User: The target is the bacterial UPF0235 protein ENK20_03935: MAAGASWCRWEDGDLLVQVRVQPRARHDAIEGVRAGRLLVRVTAPPAEGRANAAVARLLARACGVAPSRVELVRGAGGREKTLRVRGARRLPWEGGPA

The starting binder is a 91-residue minibinder: SLEDVLLDLYFAVMQLIDISEEQGDAELVARFKALKARADAAIKNKDAEEGLRVAREAYDGARELIRRHGDSKDLERILAELREVIRKLAQ

This is the structural model for those sequences.
Amino acid sequence: MAAGASWCRWEDGDLLVQVRVQPRARHDAIEGVRAGRLLVRVTAPPAEGRANAAVARLLARACGVAPSRVELVRGAGGREKTLRVRGARRLPWEGGPA
Amino acid sequence: SLEDVLLDLYFAVMQLIDISEEQGDAELVARFKALKARADAAIKNKDAEEGLRVAREAYDGARELIRRHGDSKDLERILAELREVIRKLAQ
């Protein structure tokens, strides 16, 4: 529905966010939207559990919610991931759905 | 996909900026920041030819980082990633 917001959408009152992850980065950061993905850098190594947890924590902070409200929906073993944010208080980056 | 390859390039260049900043190499920081802007434009325009030029220049810059400041596992990984990007874009 929202034009140009391929990287995130509302679903049943939750925010679904498409991310592309760089593990082993020098800094945790959200780097904006490129190619329909929110670019996320985490210092955590690519070991699936650690990078995933770091992404969830970073996204939770950006959306104004506790980490427990963020869950990985798809992409546990890959750099392309979908996360669900329950009760997001704000979008994690500009240009998301209204 | 082309966009996936160009995103890999973009991330690699960001890592090179970070490493150059850690080394205090203002010249290489500026060089990689210019490459980041060009990679961003290549993503936006789906421009494989410009992506390839940027990837080759980033590879040369990474080798210069090694020459100036020494090698590391991170730099070897970035070089390998850039070689793969170059291979994919040159197809």
């Amino acid at each position: 529905m929202a034009a140009g917001a391929s990287w995130c959408r509302w679903e049943d009152g939750d925010l679904l966010v498409q991310v592309r992850v760089q593990p082993r980065a020098r800094h945790d950061a959200i780097e904006g939207v490129r190619a329909g993905r929110l670019l996320v850098r985490v210092t955590a190594p690519p070991a699936e559990g650690r990078a995933n947890a770091a992404v969830a924590r970073l996204l939770a902070r950006a959306c104004g919610v506790a980490p427990s409200r963020v869950e990985l929906v798809r992409g546990a073993g890959g750099r392309e991931k979908t996360l669900r944010v329950r009760g997001a208080r704000r979008l994690p980056w500009e240009g998301g759905p209204a | 996909s082309l966009e996936d390859v160009l995103l890999d390039l973009y991330f690699a260049v960001m890592q090179l900026i970070d490493i150059s900043e850690e080394q205090g190499d203002a010249e290489l920081v500026a060089r990689f920041k210019a490459l980041k802007a060009r990679a961003d434009a290549a993503i936006k325009n789906k421009d494989a030819e410009e992506g390839l030029r940027v990837a080759r220049e980033a590879y040369d810059g990474a080798r210069e980082l090694i020459r100036r400041h020494g090698d590391s596992k991170d730099l070897e990984r970035i070089l390998a990633e850039l070689r793969e990007v170059i291979r994919k874009l040159a197809q």

Where does it sit?

Expert: Mainly, its first helix lies across the target's strands and neighbouring loops, a surface rich in arginines around Leu39. All structures and binding effects here are computed, not measured.

User: If binder Phe11 were changed to Ile, would binding suffer?

Expert: Yes, severely, the predictions say. Phe11 packs against the target's Arg20, Val21, Gln22, Leu39 and Arg41. Ile loses Val21 and Arg41, probably lacking the ring's reach.

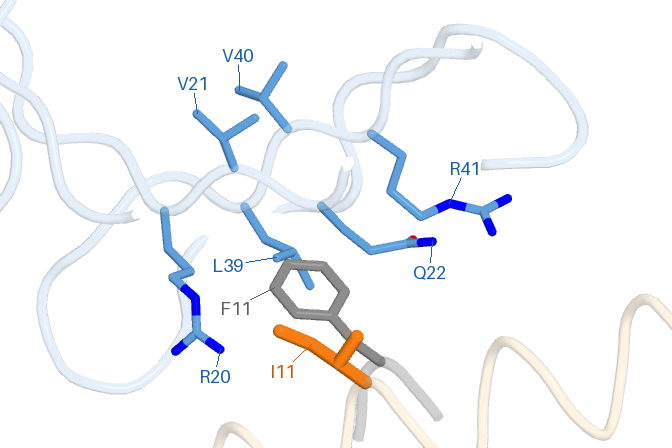
Phe11 to Ile near target Arg20, Leu39 and Arg41, with the old side chain gray, the new orange and target residues blue. The close-ups each come from a single predicted structure, whose polar contacts are dashed; some don't hold up in repeat predictions, and the text doesn't count them.

User: How does Glu3 to Asp with Glu76 to Gln compare with the baseline?

Expert: It outperforms it in predicted affinity and becomes the baseline. Position 3 still touches target Ala35, and 76 makes no lasting contact either way, so the contacts explain neither the gain nor which mutation supplies it.

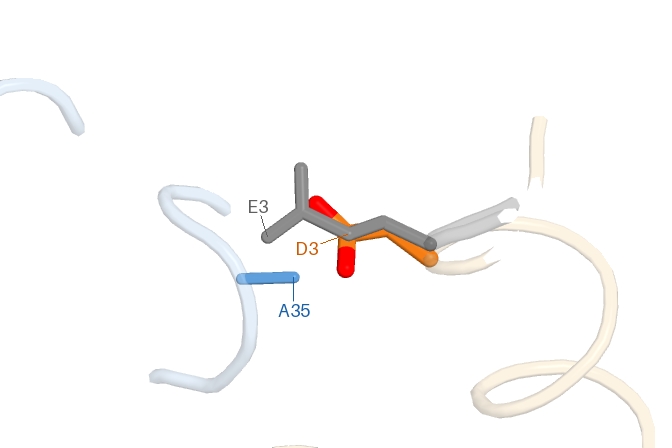
Glu3 to Asp beside target Ala35.

User: How does binding shift with Asp4 to Glu?

Expert: Downward, in the model. Asp4 forms salt bridges with target Arg20 and Arg37. The longer Glu loses both and rests against the target's negative Glu80, so charge alone seems insufficient.

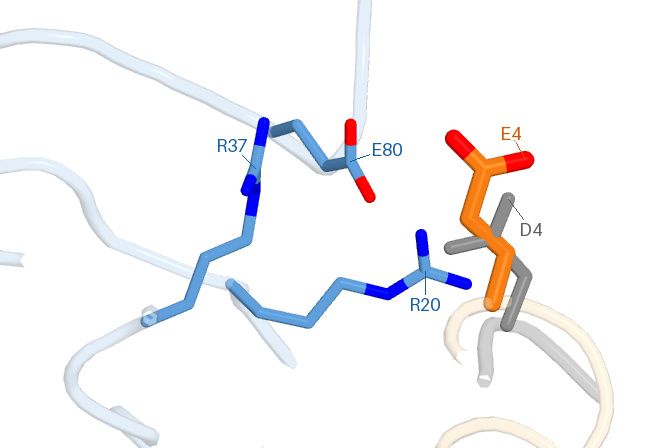
Asp4 to Glu near target Arg20, Arg37 and Glu80.

User: Would Leu7 to Val with Asp40 to Lys hurt binding?

Expert: Yes, predicted binding collapses, with no reliable placement. Leu7 lies against target Arg20, Ala35, Arg37 and Leu39, while Asp40 pairs with Arg34. Reduced packing or reversed charge could be responsible.

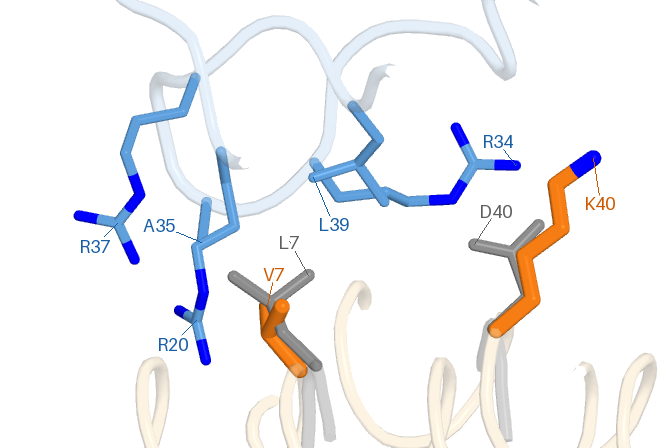
Leu7 to Val and Asp40 to Lys near target Arg34 and Leu39.

User: How does Asp4 to Glu with Asp40 to Glu compare?

Expert: It falls far short in predicted affinity. Glu4 again loses both salt bridges, and Glu40 keeps its bridge to target Arg34 but stops packing there. The drop exceeds that of Glu4 alone, suggesting Glu40 adds a cost.

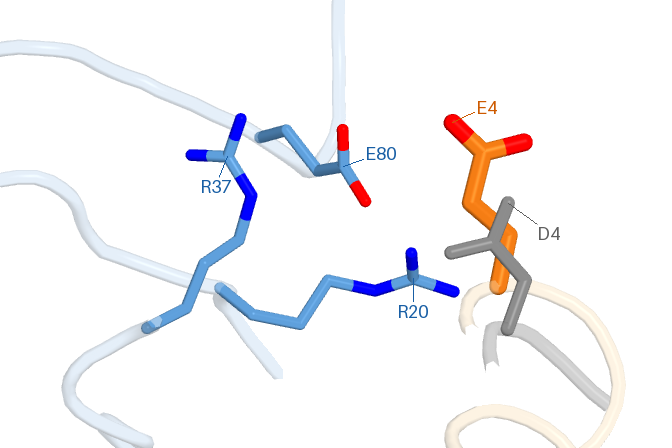
Asp4 to Glu near target Arg20, Arg37 and Glu80.

User: Which way does Phe11 to Asp move binding?

Expert: Sharply downward, as modelled. Asp11 gains salt bridges to target Arg20 and Arg79 but gives up the ring's packing, while binder Asp4 loses its Arg20 bridge. Charge apparently cannot replace that broad contact.

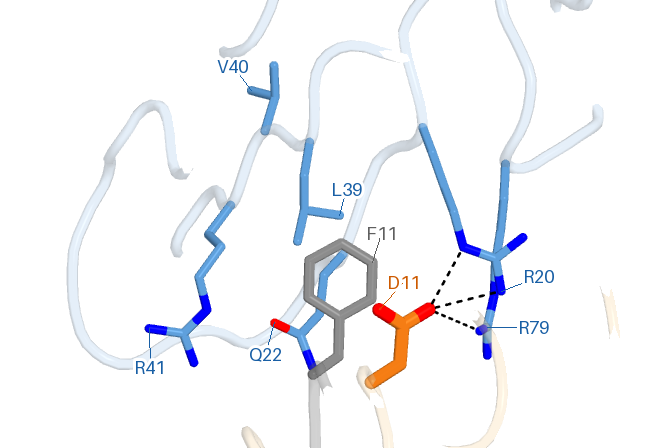
Phe11 to Asp near target Arg20, Leu39 and Arg79.

User: Would binding suffer with Phe11 to Met and Asp18 to Phe?

Expert: Yes, heavily: the prediction finds no dependable pose. The variant removes both the ring at 11 and Asp18's salt bridge to target Arg41, and either loss could matter.

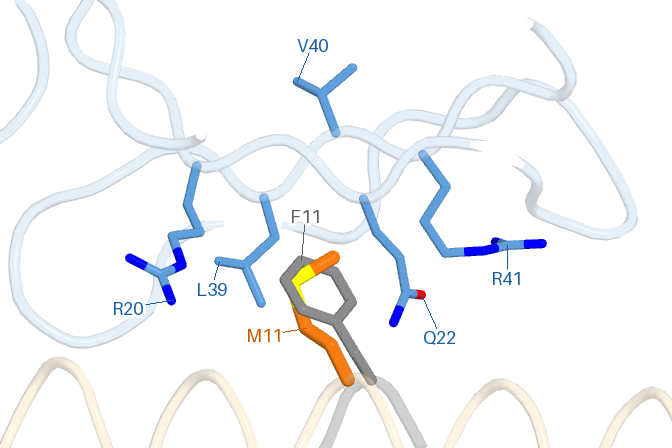
Phe11 to Met near target Leu39 and Arg41.

User: How does Phe11 to Asp with Met14 to Arg measure up?

Expert: It falls short in predicted affinity, though by less than Asp11 alone. Met14 packs on target Glu31 and Arg41. Arg14 forms a salt bridge with Glu31, perhaps offsetting some damage despite lying near the positive Arg41.

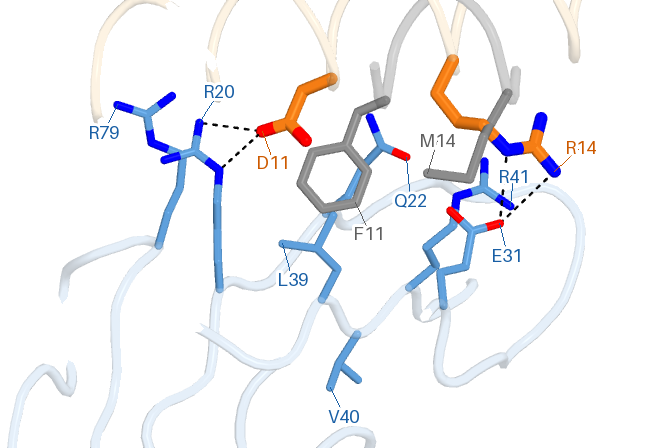
Phe11 to Asp and Met14 to Arg near target Arg20, Glu31 and Arg41.

User: How does binding respond to Phe11 to Leu?

Expert: It is predicted to weaken. Leu keeps target Arg20 and Gln22 but loses Leu39 and Arg41, so being hydrophobic does not seem enough.

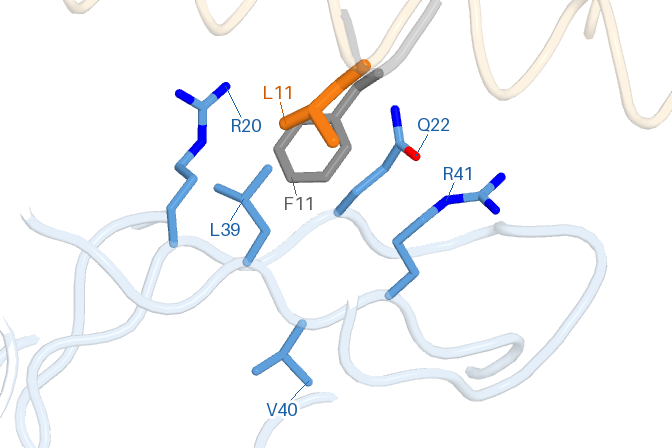
Phe11 to Leu near target Arg20, Gln22, Leu39 and Arg41.

User: Would Asp4 to Thr harm binding?

Expert: Yes, in the model. Thr trades the salt bridges with target Arg20 and Arg37 for a hydrogen bond to Glu80. As with Glu4, losing those bridges is the likely cost.

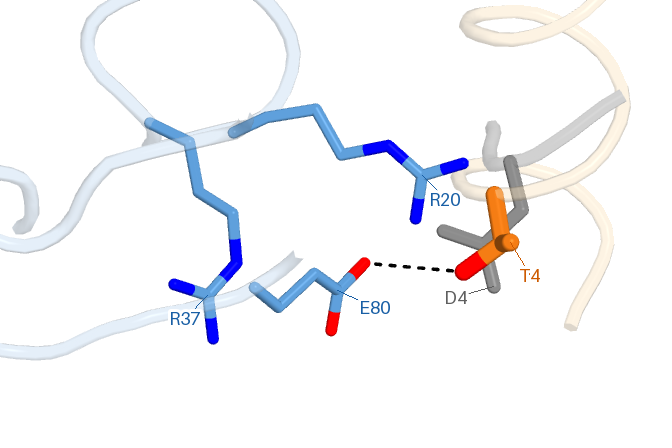
Asp4 to Thr near target Arg20, Arg37 and Glu80.

User: How does Gln15 to Asp compare with the baseline?

Expert: It outperforms it in computed affinity and is carried forward. Gln15 hydrogen-bonds to target Arg41 and the backbone of Arg24 and Arg26. Asp instead makes a salt bridge with Arg41 and a hydrogen bond to Gln22. On this positive surface, the charge pair plausibly outweighs the lost backbone bonds.

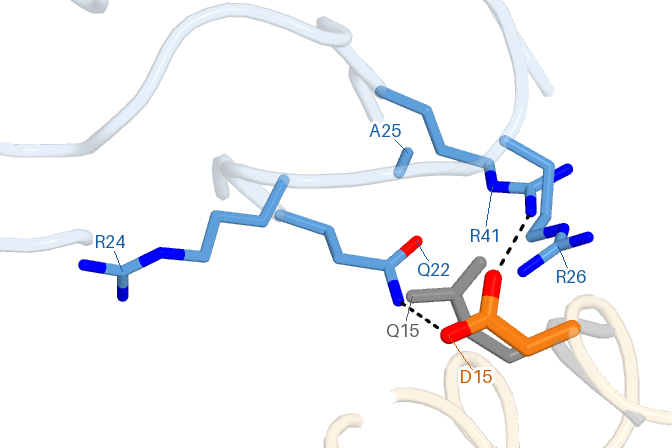
Gln15 to Asp near target Gln22, Arg24, Arg26 and Arg41.

User: How does binding shift with Asp3 to Val and Phe11 to Tyr?

Expert: Steeply downward, by prediction. Val3 only grazes target Ala35, which Asp3 packs against. Tyr11 adds a hydrogen bond to the target's Arg20 backbone but loses Val21. This variant cannot separate the two effects.

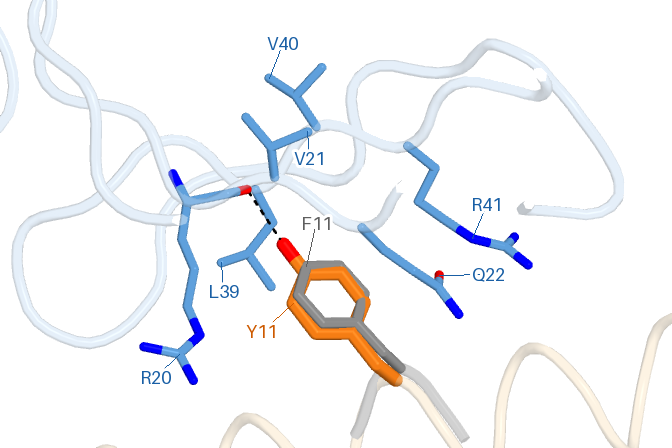
Phe11 to Tyr near target Arg20, Val21 and Leu39.

User: If Met14 became Tyr, would binding suffer?

Expert: Yes, a large loss is predicted. Tyr adds contact with target His27 and a hydrogen bond to Glu31, but binder Asp4 and Phe11 stop packing on Arg20, and binder Tyr10 loses its bond to Arg34. The bulkier ring may displace the helix.

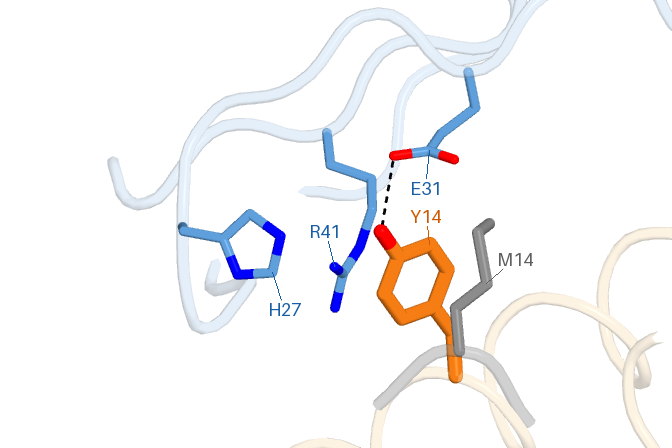
Met14 to Tyr near target His27, Glu31 and Arg41.

User: How does Phe11 to Tyr alone compare?

Expert: It falls far short in modelled affinity. Tyr keeps all of Phe's packing partners and adds hydrogen bonds to the backbone of target Arg20 and Val40, so the contacts don't explain it. Burying a polar hydroxyl may cost more than those bonds repay.

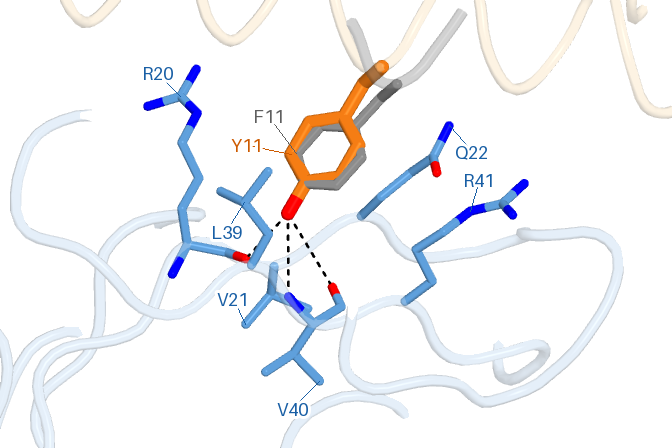
Phe11 to Tyr near target Arg20 and Val40.

User: Which way do Ile19 to Leu and Glu22 to Gln move binding?

Expert: Strongly downward, the model says. Both positions face target Arg26: Ile19's packing fades to a glancing touch, and Glu22's salt bridge becomes a hydrogen bond. Either change could contribute.

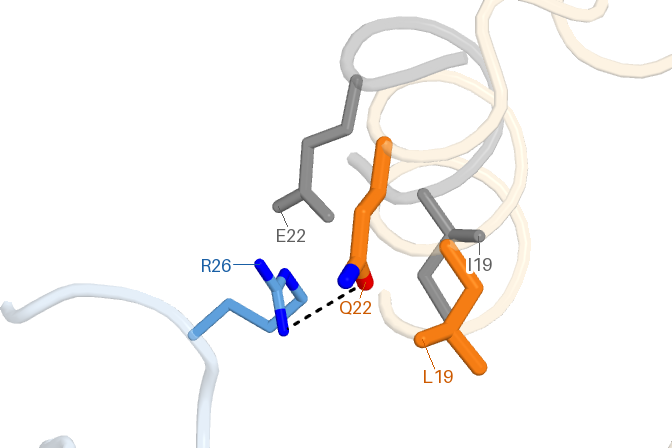
Ile19 to Leu and Glu22 to Gln beside target Arg26.

User: Would Tyr10 to Leu weaken binding?

Expert: No, predicted binding improves, and this becomes the baseline. Leu still packs against target Arg34 but drops Tyr's hydrogen bond to it and the contact with Leu39. The contacts offer no clear reason, though a smaller side chain may let the helix settle better.

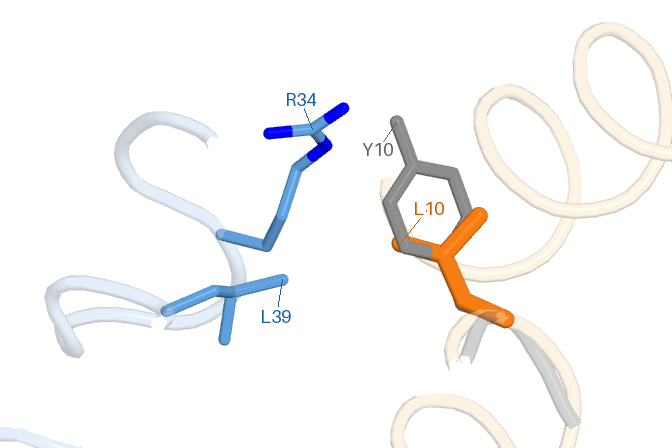
Tyr10 to Leu near target Arg34 and Leu39.

User: How does Phe11 to Met alone compare with this baseline?

Expert: It falls short in predicted affinity. Met keeps target Arg20, Gln22 and Leu39 but misses Val21 and Arg41. A flexible chain probably covers this patch less well than a flat ring.

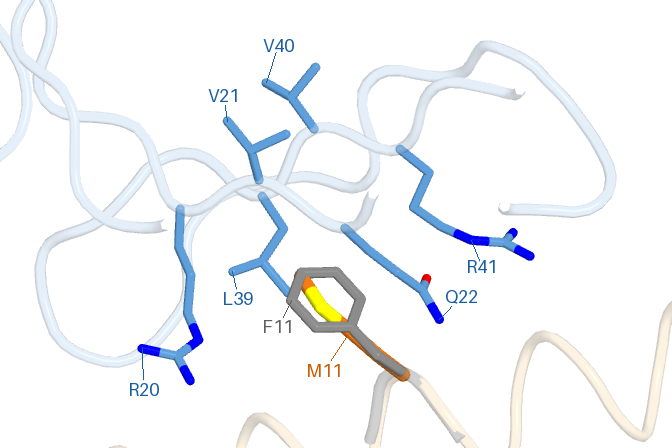
Phe11 to Met near target Val21, Leu39 and Arg41.

User: How does binding shift with Leu7 to Tyr and Ile19 to Met?

Expert: Far downward in the prediction, with no trustworthy pose. Leu7 sits against target Arg20, Arg34 and Leu39, and Ile19 against Arg26. Tyr may crowd its site, but neither mutation is isolated.

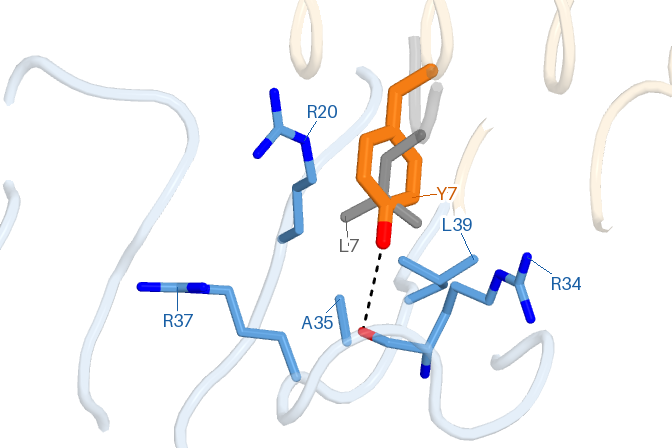
Leu7 to Tyr near target Arg20, Arg34 and Leu39.

User: Would binding suffer with Glu22 to Lys?

Expert: Yes, it is expected to. The salt bridge with target Arg26 gives way to two neighbouring positive charges, which probably repel.

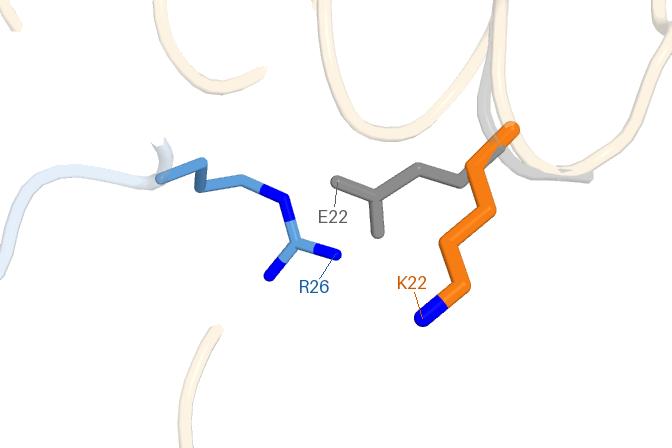
Glu22 to Lys beside target Arg26.

User: Which design comes out best?

Expert: The one carrying Glu3 to Asp, Tyr10 to Leu, Gln15 to Asp and Glu76 to Gln. It is predicted to bind far better than the start, with a confidently modelled interface: SLDDVLLDLLFAVMDLIDISEEQGDAELVARFKALKARADAAIKNKDAEEGLRVAREAYDGARELIRRHGDSKDLQRILAELREVIRKLAQ

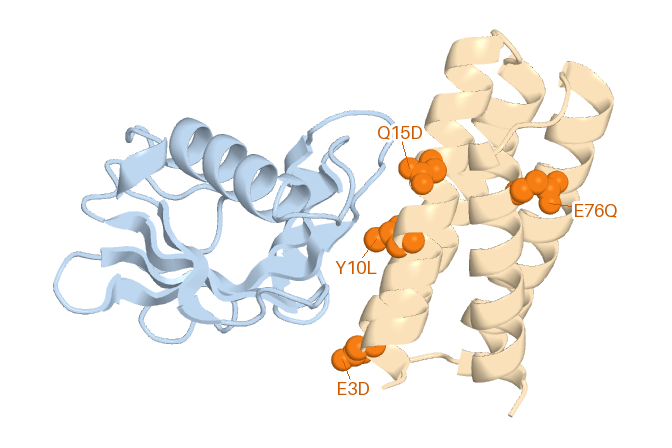
The final complex, with the target pale blue, the binder pale orange and changed side chains as orange spheres.

User: What does this target want from a binder?

Expert: The predictions favor a hydrophobic stripe bordered by acidic side chains. Binder Phe11 is central, covering the target's Leu39 and nearby residues, and every replacement tried fares worse, even Tyr. Around it, they favor Leu over Tyr at 10 and Met over Tyr at 14. Leu7 and Ile19 look worth keeping, though they change only in paired mutations.

Among the acids, the predictions favor Asp4 facing target Arg20 and Arg37, Asp15 facing Arg41, and Glu22 facing Arg26. Binder Asp8, Asp18, Asp40 and Asp74 also pair with arginines, but are not tested singly.

The predictions argue against a longer or neutral side chain at 4, a charge at 11, a positive residue at 22, and adding hydrogen bonds at the expense of fit.